The target is arsenate reductase from Pseudomonadota, a bacterial enzyme that reduces arsenate to arsenite. The site considered here is a mostly helical surface with adjoining loops, where hydrophobic side chains lie among glutamates and glutamines.

Target sequence: MNPSSSTSSPRVTIYHNARCSNSRGALAILREQGIEPEIVDYIAQPLDVSQLKALIGLLRVPVRDVMRSKEAVFQELGLDAAGVSDSQLIEAIAQHPILLNRPIVVTGERALLCRPPELVRNLLEN

Starting design, a minibinder of 90 residues: MTPEERRRLAASLAFMMRVGYVKARKDWLRLKRRGLLGPRVFRRLLREGYREQYRSFEANYGPEFAGIDYRREFRRFFRRYARRLRAAVA

The binder meets this site with two helices. From helix 1, Phe15, Met16, Arg18, Val19, Val22 and Lys23 face the target's Glu76, Leu77, Leu79, Gln88, Glu91, Gln95 and His96. From helix 2, Ala59, Asn60 and Tyr61 reach the target's Val49, Lys53, Ser87 and Glu91.

All structures and binding effects described here come from computation and have not been measured in a laboratory. Each candidate is made from the best design so far, called the baseline, and is compared with it.

## Candidate 1: Pro63 to Glu

Mutating Pro63 to Glu in binder helix 2 leaves predicted binding about the same, and the starting design remains the baseline. Neither residue holds a lasting contact with the target, which may explain why trading a rigid ring for a flexible acid matters so little. Binder Ala59 picks up a contact with target Val49, without evident benefit.

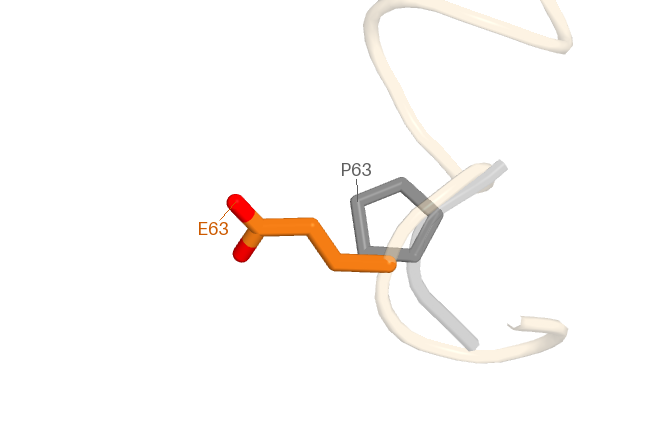
Pro63 to Glu, with the old side chain in gray and the new in orange; target residues, blue in these close-ups, are too distant to appear here. In every panel, a dashed line is a polar contact in that particular model; the text counts only contacts that most of the models share.

## Candidate 2: Phe15 to Leu and Asn60 to Tyr

Phe15 to Leu in helix 1 and Asn60 to Tyr in helix 2 together bring a large predicted loss, and both are discarded. In the baseline, Phe15 lies against target Leu79 and Gln88, while Asn60 touches target Val49 and Ser87 and hydrogen bonds to the Ser87 backbone. The mutant cannot be placed reliably on the target. Lost aromatic surface or added bulk could be responsible, but the pair does not separate these causes.

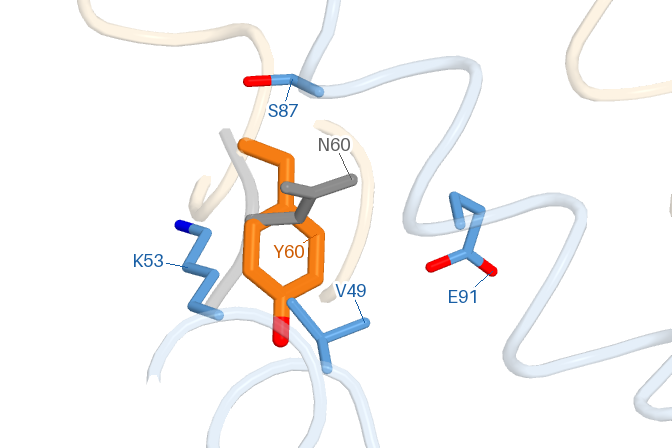
Asn60 to Tyr, with target Val49, Lys53, Ser87 and Glu91.

## Candidate 3: Phe15 to Arg

Phe15 to Arg is predicted to weaken binding greatly, so Phe15 stays. The helix 1 ring covers target Leu79 and Gln88, whereas the arginine variant has no dependable binding position. A charged group is costly to remove from water, so it is probably a poor cover for a hydrophobic leucine.

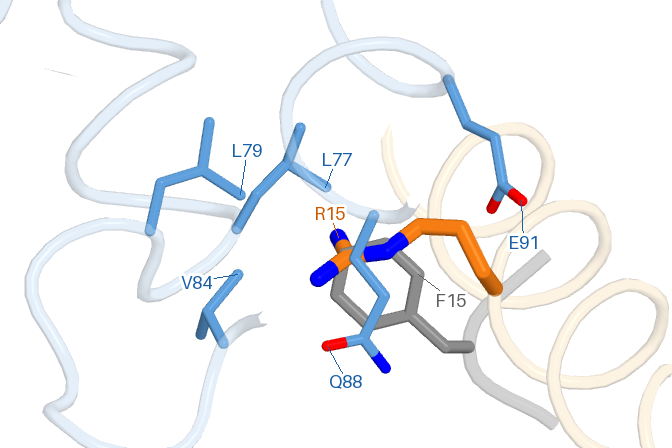
Phe15 to Arg, with target Leu77, Leu79, Val84, Gln88 and Glu91.

## Candidate 4: Val19 to Arg

For Val19 to Arg in helix 1, the predicted effect is strongly negative, and the baseline stands. Valine nestles against target Leu77 and Gln95, and its backbone hydrogen bonds to target His96. With arginine, no convincing complex emerges. A long, charged side chain probably cannot fit where the two chains approach so closely.

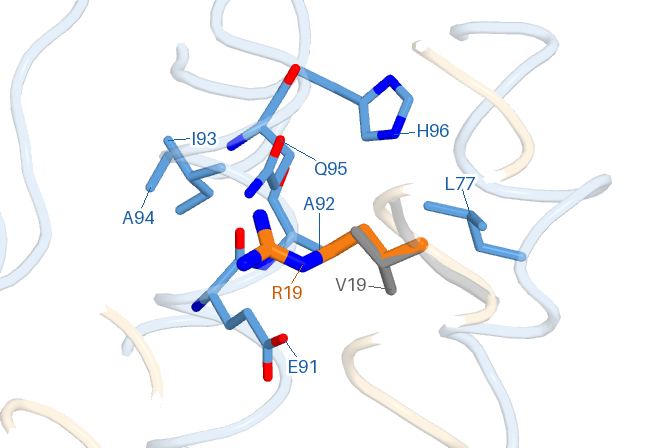
Val19 to Arg, overlaid on the baseline pose, with target residues including Leu77, Ala92, Gln95 and His96.

## Candidate 5: Arg18 to Lys

Arg18 to Lys, also in helix 1, makes little difference to predicted affinity and is not adopted. Arginine hydrogen bonds to the backbone of target Leu77. Lysine instead rests against that residue, and binder Ala59 gains contact with target Val49. The two long, basic side chains appear roughly interchangeable, so this particular hydrogen bond seems dispensable.

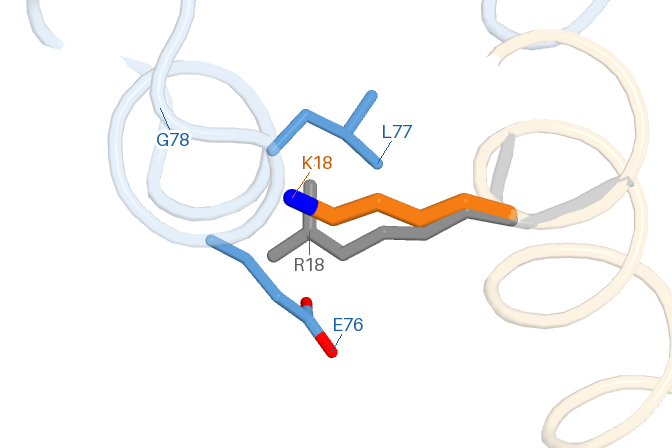
Arg18 to Lys, with target Glu76, Leu77 and Gly78.

## Candidate 6: Ser56 to Ala

The predicted effect of Ser56 to Ala in helix 2 is neutral, and serine is retained. Serine only grazes target Val49, and alanine makes no consistent contact. The hydroxyl seems to contribute little in this baseline.

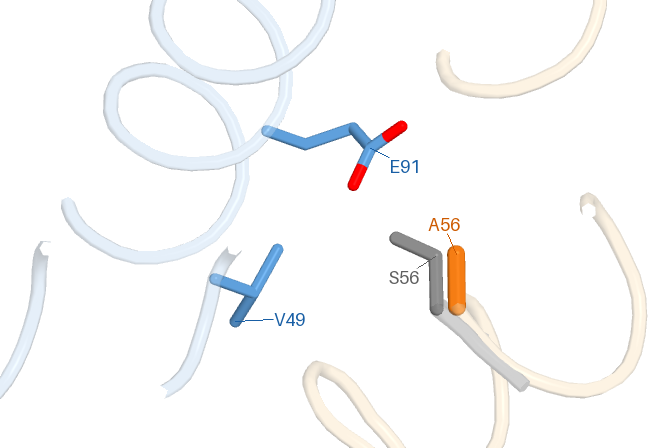
Ser56 to Ala, with target Val49 and Glu91.

## Candidate 7: Met16 to Ser

Met16 to Ser in helix 1 is expected to enhance affinity, and this candidate becomes the baseline. Methionine presses against target Glu91, whereas serine hydrogen bonds to it. A small hydroxyl donor plausibly suits a carboxylate better than a long nonpolar chain does. The predicted gain comes even though binder Lys23 loses contact with target His96.

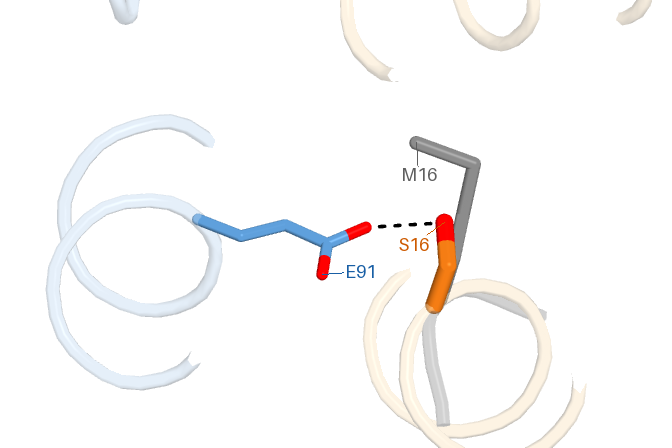
Met16 to Ser, with target Glu91.

## Candidate 8: Ser56 to Thr

With Ser56 to Thr, predicted binding is essentially unchanged, and the mutation is set aside. Serine brushes target Val49 from helix 2, and threonine extends that faint contact to target Glu91 and Gln95. The extra methyl group apparently comes near these residues without forming a useful interaction.

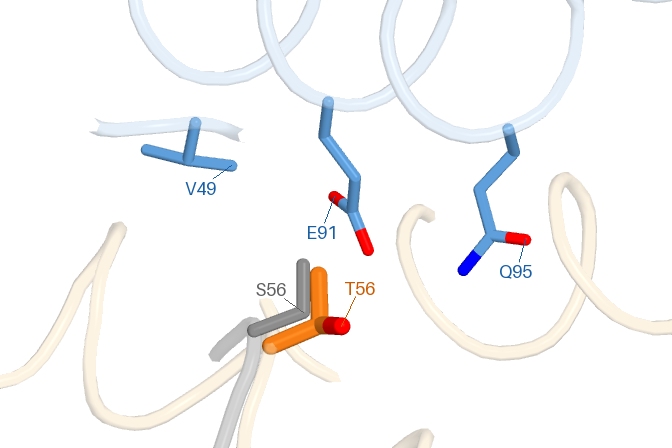
Ser56 to Thr, with target Val49, Glu91 and Gln95.

## Candidate 9: Ser16 to Ala

Ser16 to Ala gives a predicted loss, so serine stays in helix 1. The hydrogen bond to target Glu91 gives way to a marginal contact, and binder Tyr61 also stops packing against that glutamate. Because alanine is small but lacks the hydroxyl, the comparison suggests that serine's hydrogen bond matters beyond its small size.

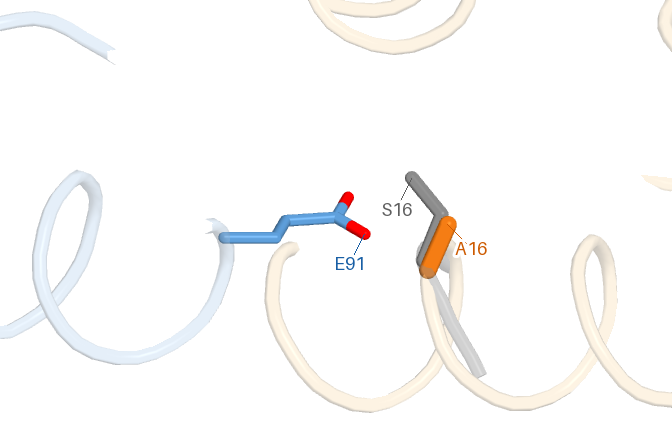
Ser16 to Ala, with target Glu91.

## Candidate 10: Ser12 to Thr and Arg25 to Asn

Combining Ser12 to Thr with Arg25 to Asn, both in helix 1, is expected to reduce affinity, and neither is kept. Position 12 skims target Gln88 before and after, and position 25 has no stable target partner in either form.

The differences lie elsewhere. Binder Val22 loses target Glu76, and binder Asn60 loses its packing and hydrogen bond with target Ser87. New contacts, from binder Lys26 to target Val73 and binder Tyr81 to target Glu76, apparently do not compensate. Neither mutation can be singled out as the cause.

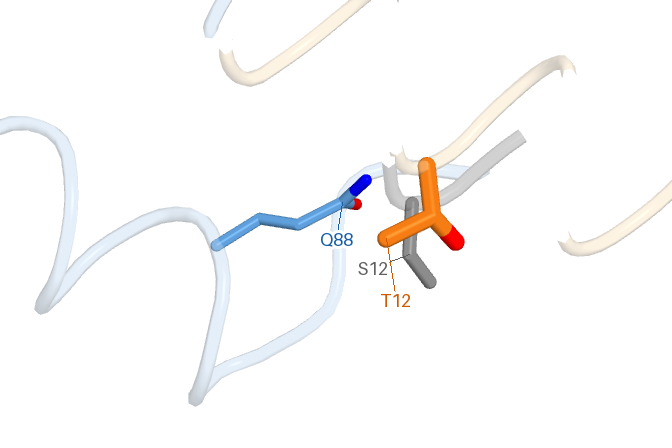
Ser12 to Thr, with target Gln88.

## Candidate 11: Val19 to Phe

Val19 to Phe produces a large predicted loss and is dropped. In the current baseline, this helix 1 valine sits among target Leu77, Glu91 and Gln95, with its backbone hydrogen bonded to target His96. The phenylalanine variant finds no well-defined placement. Since an aromatic ring fares poorly just as arginine does, limited space is the likely common explanation.

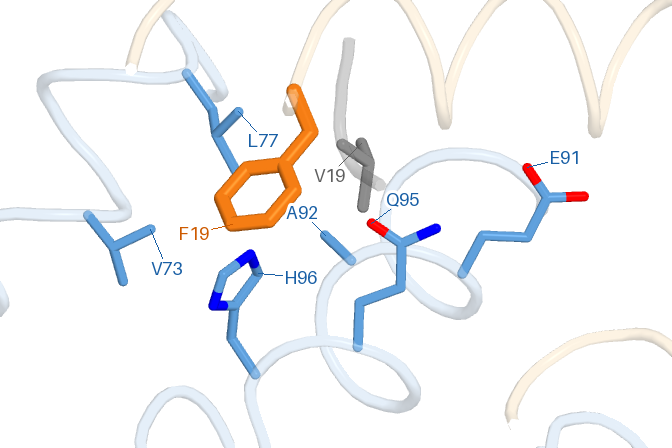
Val19 to Phe, with target Val73, Leu77, Glu91, Ala92, Gln95 and His96.

## Candidate 12: Arg18 to Ala

Arg18 to Ala is expected to reduce affinity sharply, and arginine remains. In this baseline it only lightly touches target Glu76 and Leu77, yet without it the modelled arrangement becomes uncertain. Those contacts do not explain so large an effect. Given that lysine is tolerated, helix 1 may need length or positive charge near the acidic Glu76.

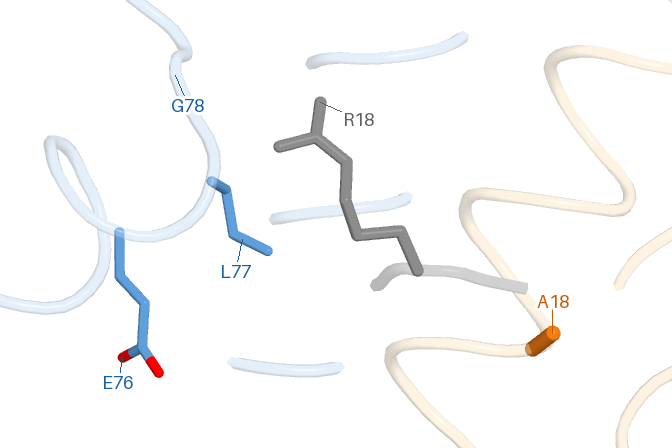
Arg18 to Ala, overlaid on the baseline pose, with target Glu76, Leu77 and Gly78.

## Candidate 13: Val22 to Tyr

The predicted effect of Val22 to Tyr in helix 1 is negative, leaving the baseline as it is. Valine contacts target Glu76, Leu77 and His96, while tyrosine keeps only Leu77. The compact, branched side chain probably fits between these residues in a way that the larger ring cannot.

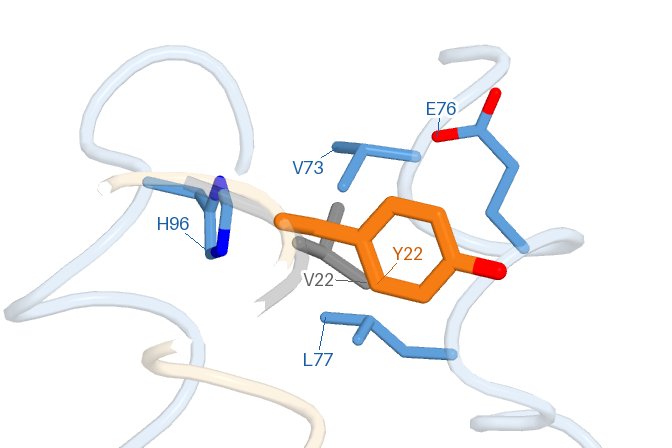
Val22 to Tyr, with target Val73, Glu76, Leu77 and His96.

## Candidate 14: Asn60 to Glu

Asn60 to Glu in helix 2 is predicted to weaken binding severely and is not carried forward. Asparagine lies against target Val49 and Ser87 and hydrogen bonds to the Ser87 backbone, while its own backbone bonds to target Lys53. Glutamate sustains none of these contacts, and binder Tyr61 loses its hold on target Gln88. The longer, charged side chain may be hard to accommodate beside a valine and a stretch of backbone.

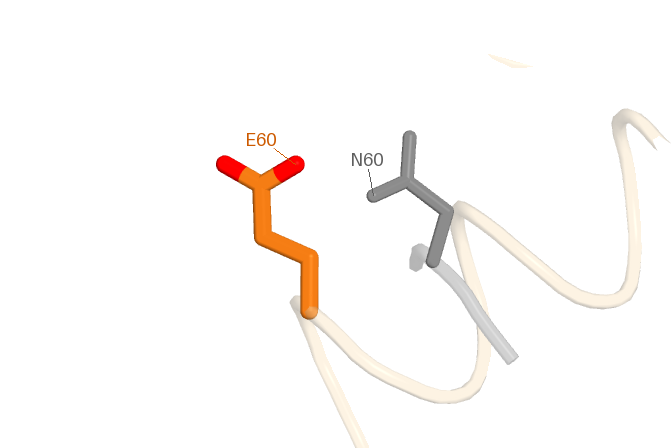
Asn60 to Glu, with the baseline binder overlaid on the new pose and no target residue near enough to draw.

## Candidate 15: Ser12 to Lys

Ser12 to Lys in helix 1 yields a predicted gain and joins Ser16 in the baseline. Serine scarcely reaches target Gln88, whereas lysine packs against it. Reach is a plausible reason, since the short threonine tried earlier also makes only glancing contact. No salt bridge appears, so a role for the charge is not established.

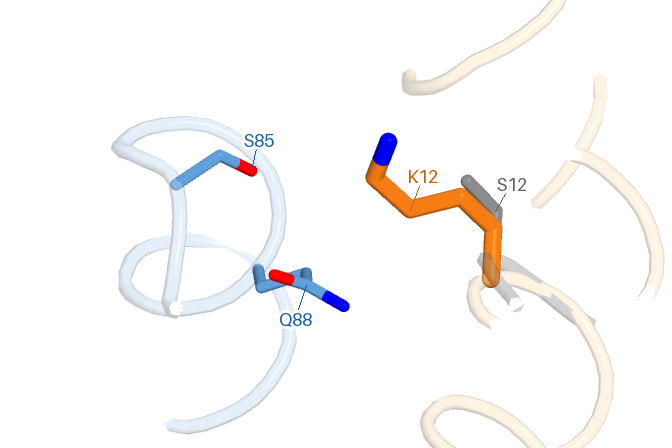
Ser12 to Lys, with target Ser85 and Gln88.

## Candidate 16: Ala11 to Glu and Asn60 to Ala

For Ala11 to Glu in helix 1 together with Asn60 to Ala in helix 2, the predicted effect is positive, and both enter the baseline. Ala11 grazes target Gln88, while Glu11 has no persistent target contact. Ala60 gives up asparagine's packing with target Ser87 and hydrogen bond to target Lys53, but it still touches target Val49 and bonds to Ser87 through its own backbone.

Elsewhere, binder Val19 exchanges target Glu91 for Ala92, binder Lys23 regains target His96, and binder Gln53 forms a hydrogen bond to target Gln95. The helices may be settling into a better fit, although neither mutation is tested alone and so neither can take the credit.

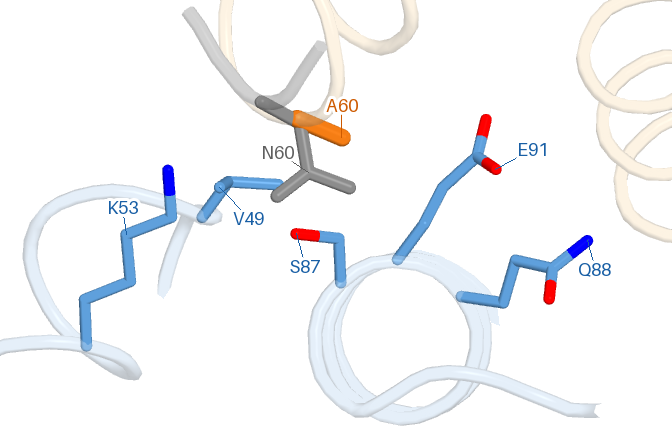
Asn60 to Ala, with target Val49, Lys53, Ser87, Gln88 and Glu91.

## Candidate 17: Lys26 to Arg

Lys26 to Arg in helix 1 has no appreciable effect on predicted affinity, so lysine stays. Lysine forms a salt bridge with target Glu76, whereas arginine merely brushes target His96. The salt bridge may be worth little, as is common where water competes for surface charges.

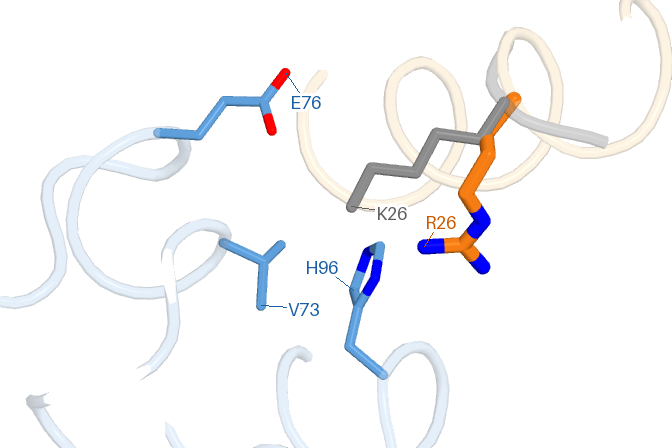
Lys26 to Arg, with target Val73, Glu76 and His96.

## Candidate 18: Gln53 to Met

Changing binder Gln53 to Met in helix 2 brings neither a clear predicted gain nor a loss, and the baseline is kept. Glutamine hydrogen bonds to target Gln95, while the nonpolar methionine makes no lasting contact. That bond therefore seems to add little on its own.

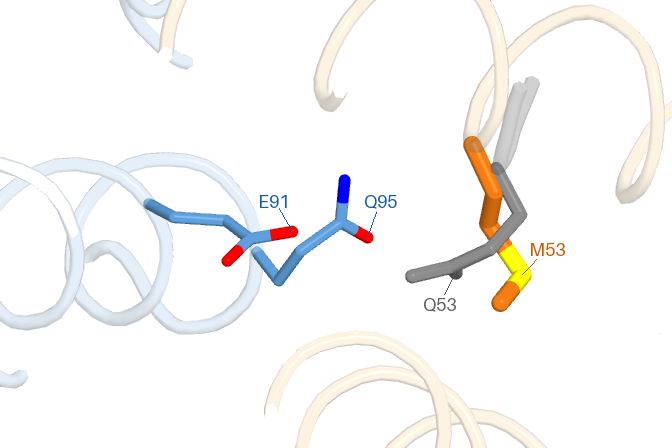
Gln53 to Met, with target Glu91 and Gln95.

## The resulting design and the target's preferences

The best design overall is candidate 16, which carries Ala11 to Glu, Ser12 to Lys, Met16 to Ser and Asn60 to Ala. It shows a large predicted gain over the starting design, and its interface is modelled with confidence.

Final sequence: MTPEERRRLAEKLAFSMRVGYVKARKDWLRLKRRGLLGPRVFRRLLREGYREQYRSFEAAYGPEFAGIDYRREFRRFFRRYARRLRAAVA

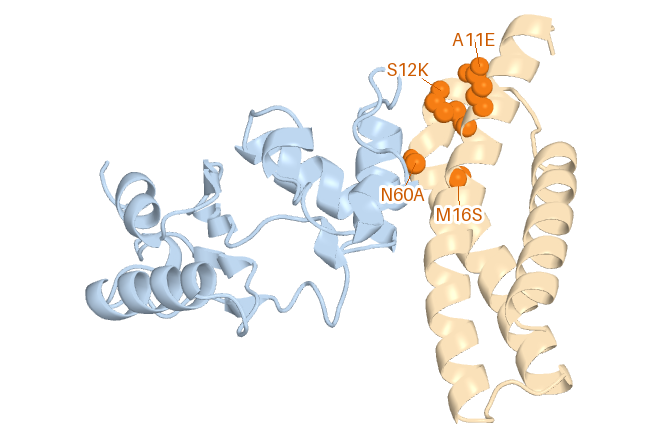
The final complex, with the target in pale blue, the binder in pale orange and the side chains that differ from the start as orange spheres.

The predictions favor a hydrophobic strip along binder helix 1. Phe15 covers target Leu79, Val84 and Gln88, while the compact Val19 and Val22 gather around target Leu77 and His96. Beside this strip, they favor a small hydrogen bond donor at position 16 for target Glu91, a side chain long enough to reach target Gln88 at position 12, and a long basic residue at position 18.

On helix 2, the preferred design has the small Ala59 and Ala60 against target Val49, with backbone hydrogen bonds to target Lys53 and Ser87. Binder Tyr61 hydrogen bonds to target Glu91, although neither it nor Ala59 is tested by mutation. Binder positions 26, 53, 56 and 63 tolerate the substitutions tried, even where a salt bridge or hydrogen bond disappears.

The choices to avoid in the binder, according to these predictions, are bulky residues at 19 and 22, arginine in place of the ring at 15, alanine at 16 or 18, and glutamate at 60.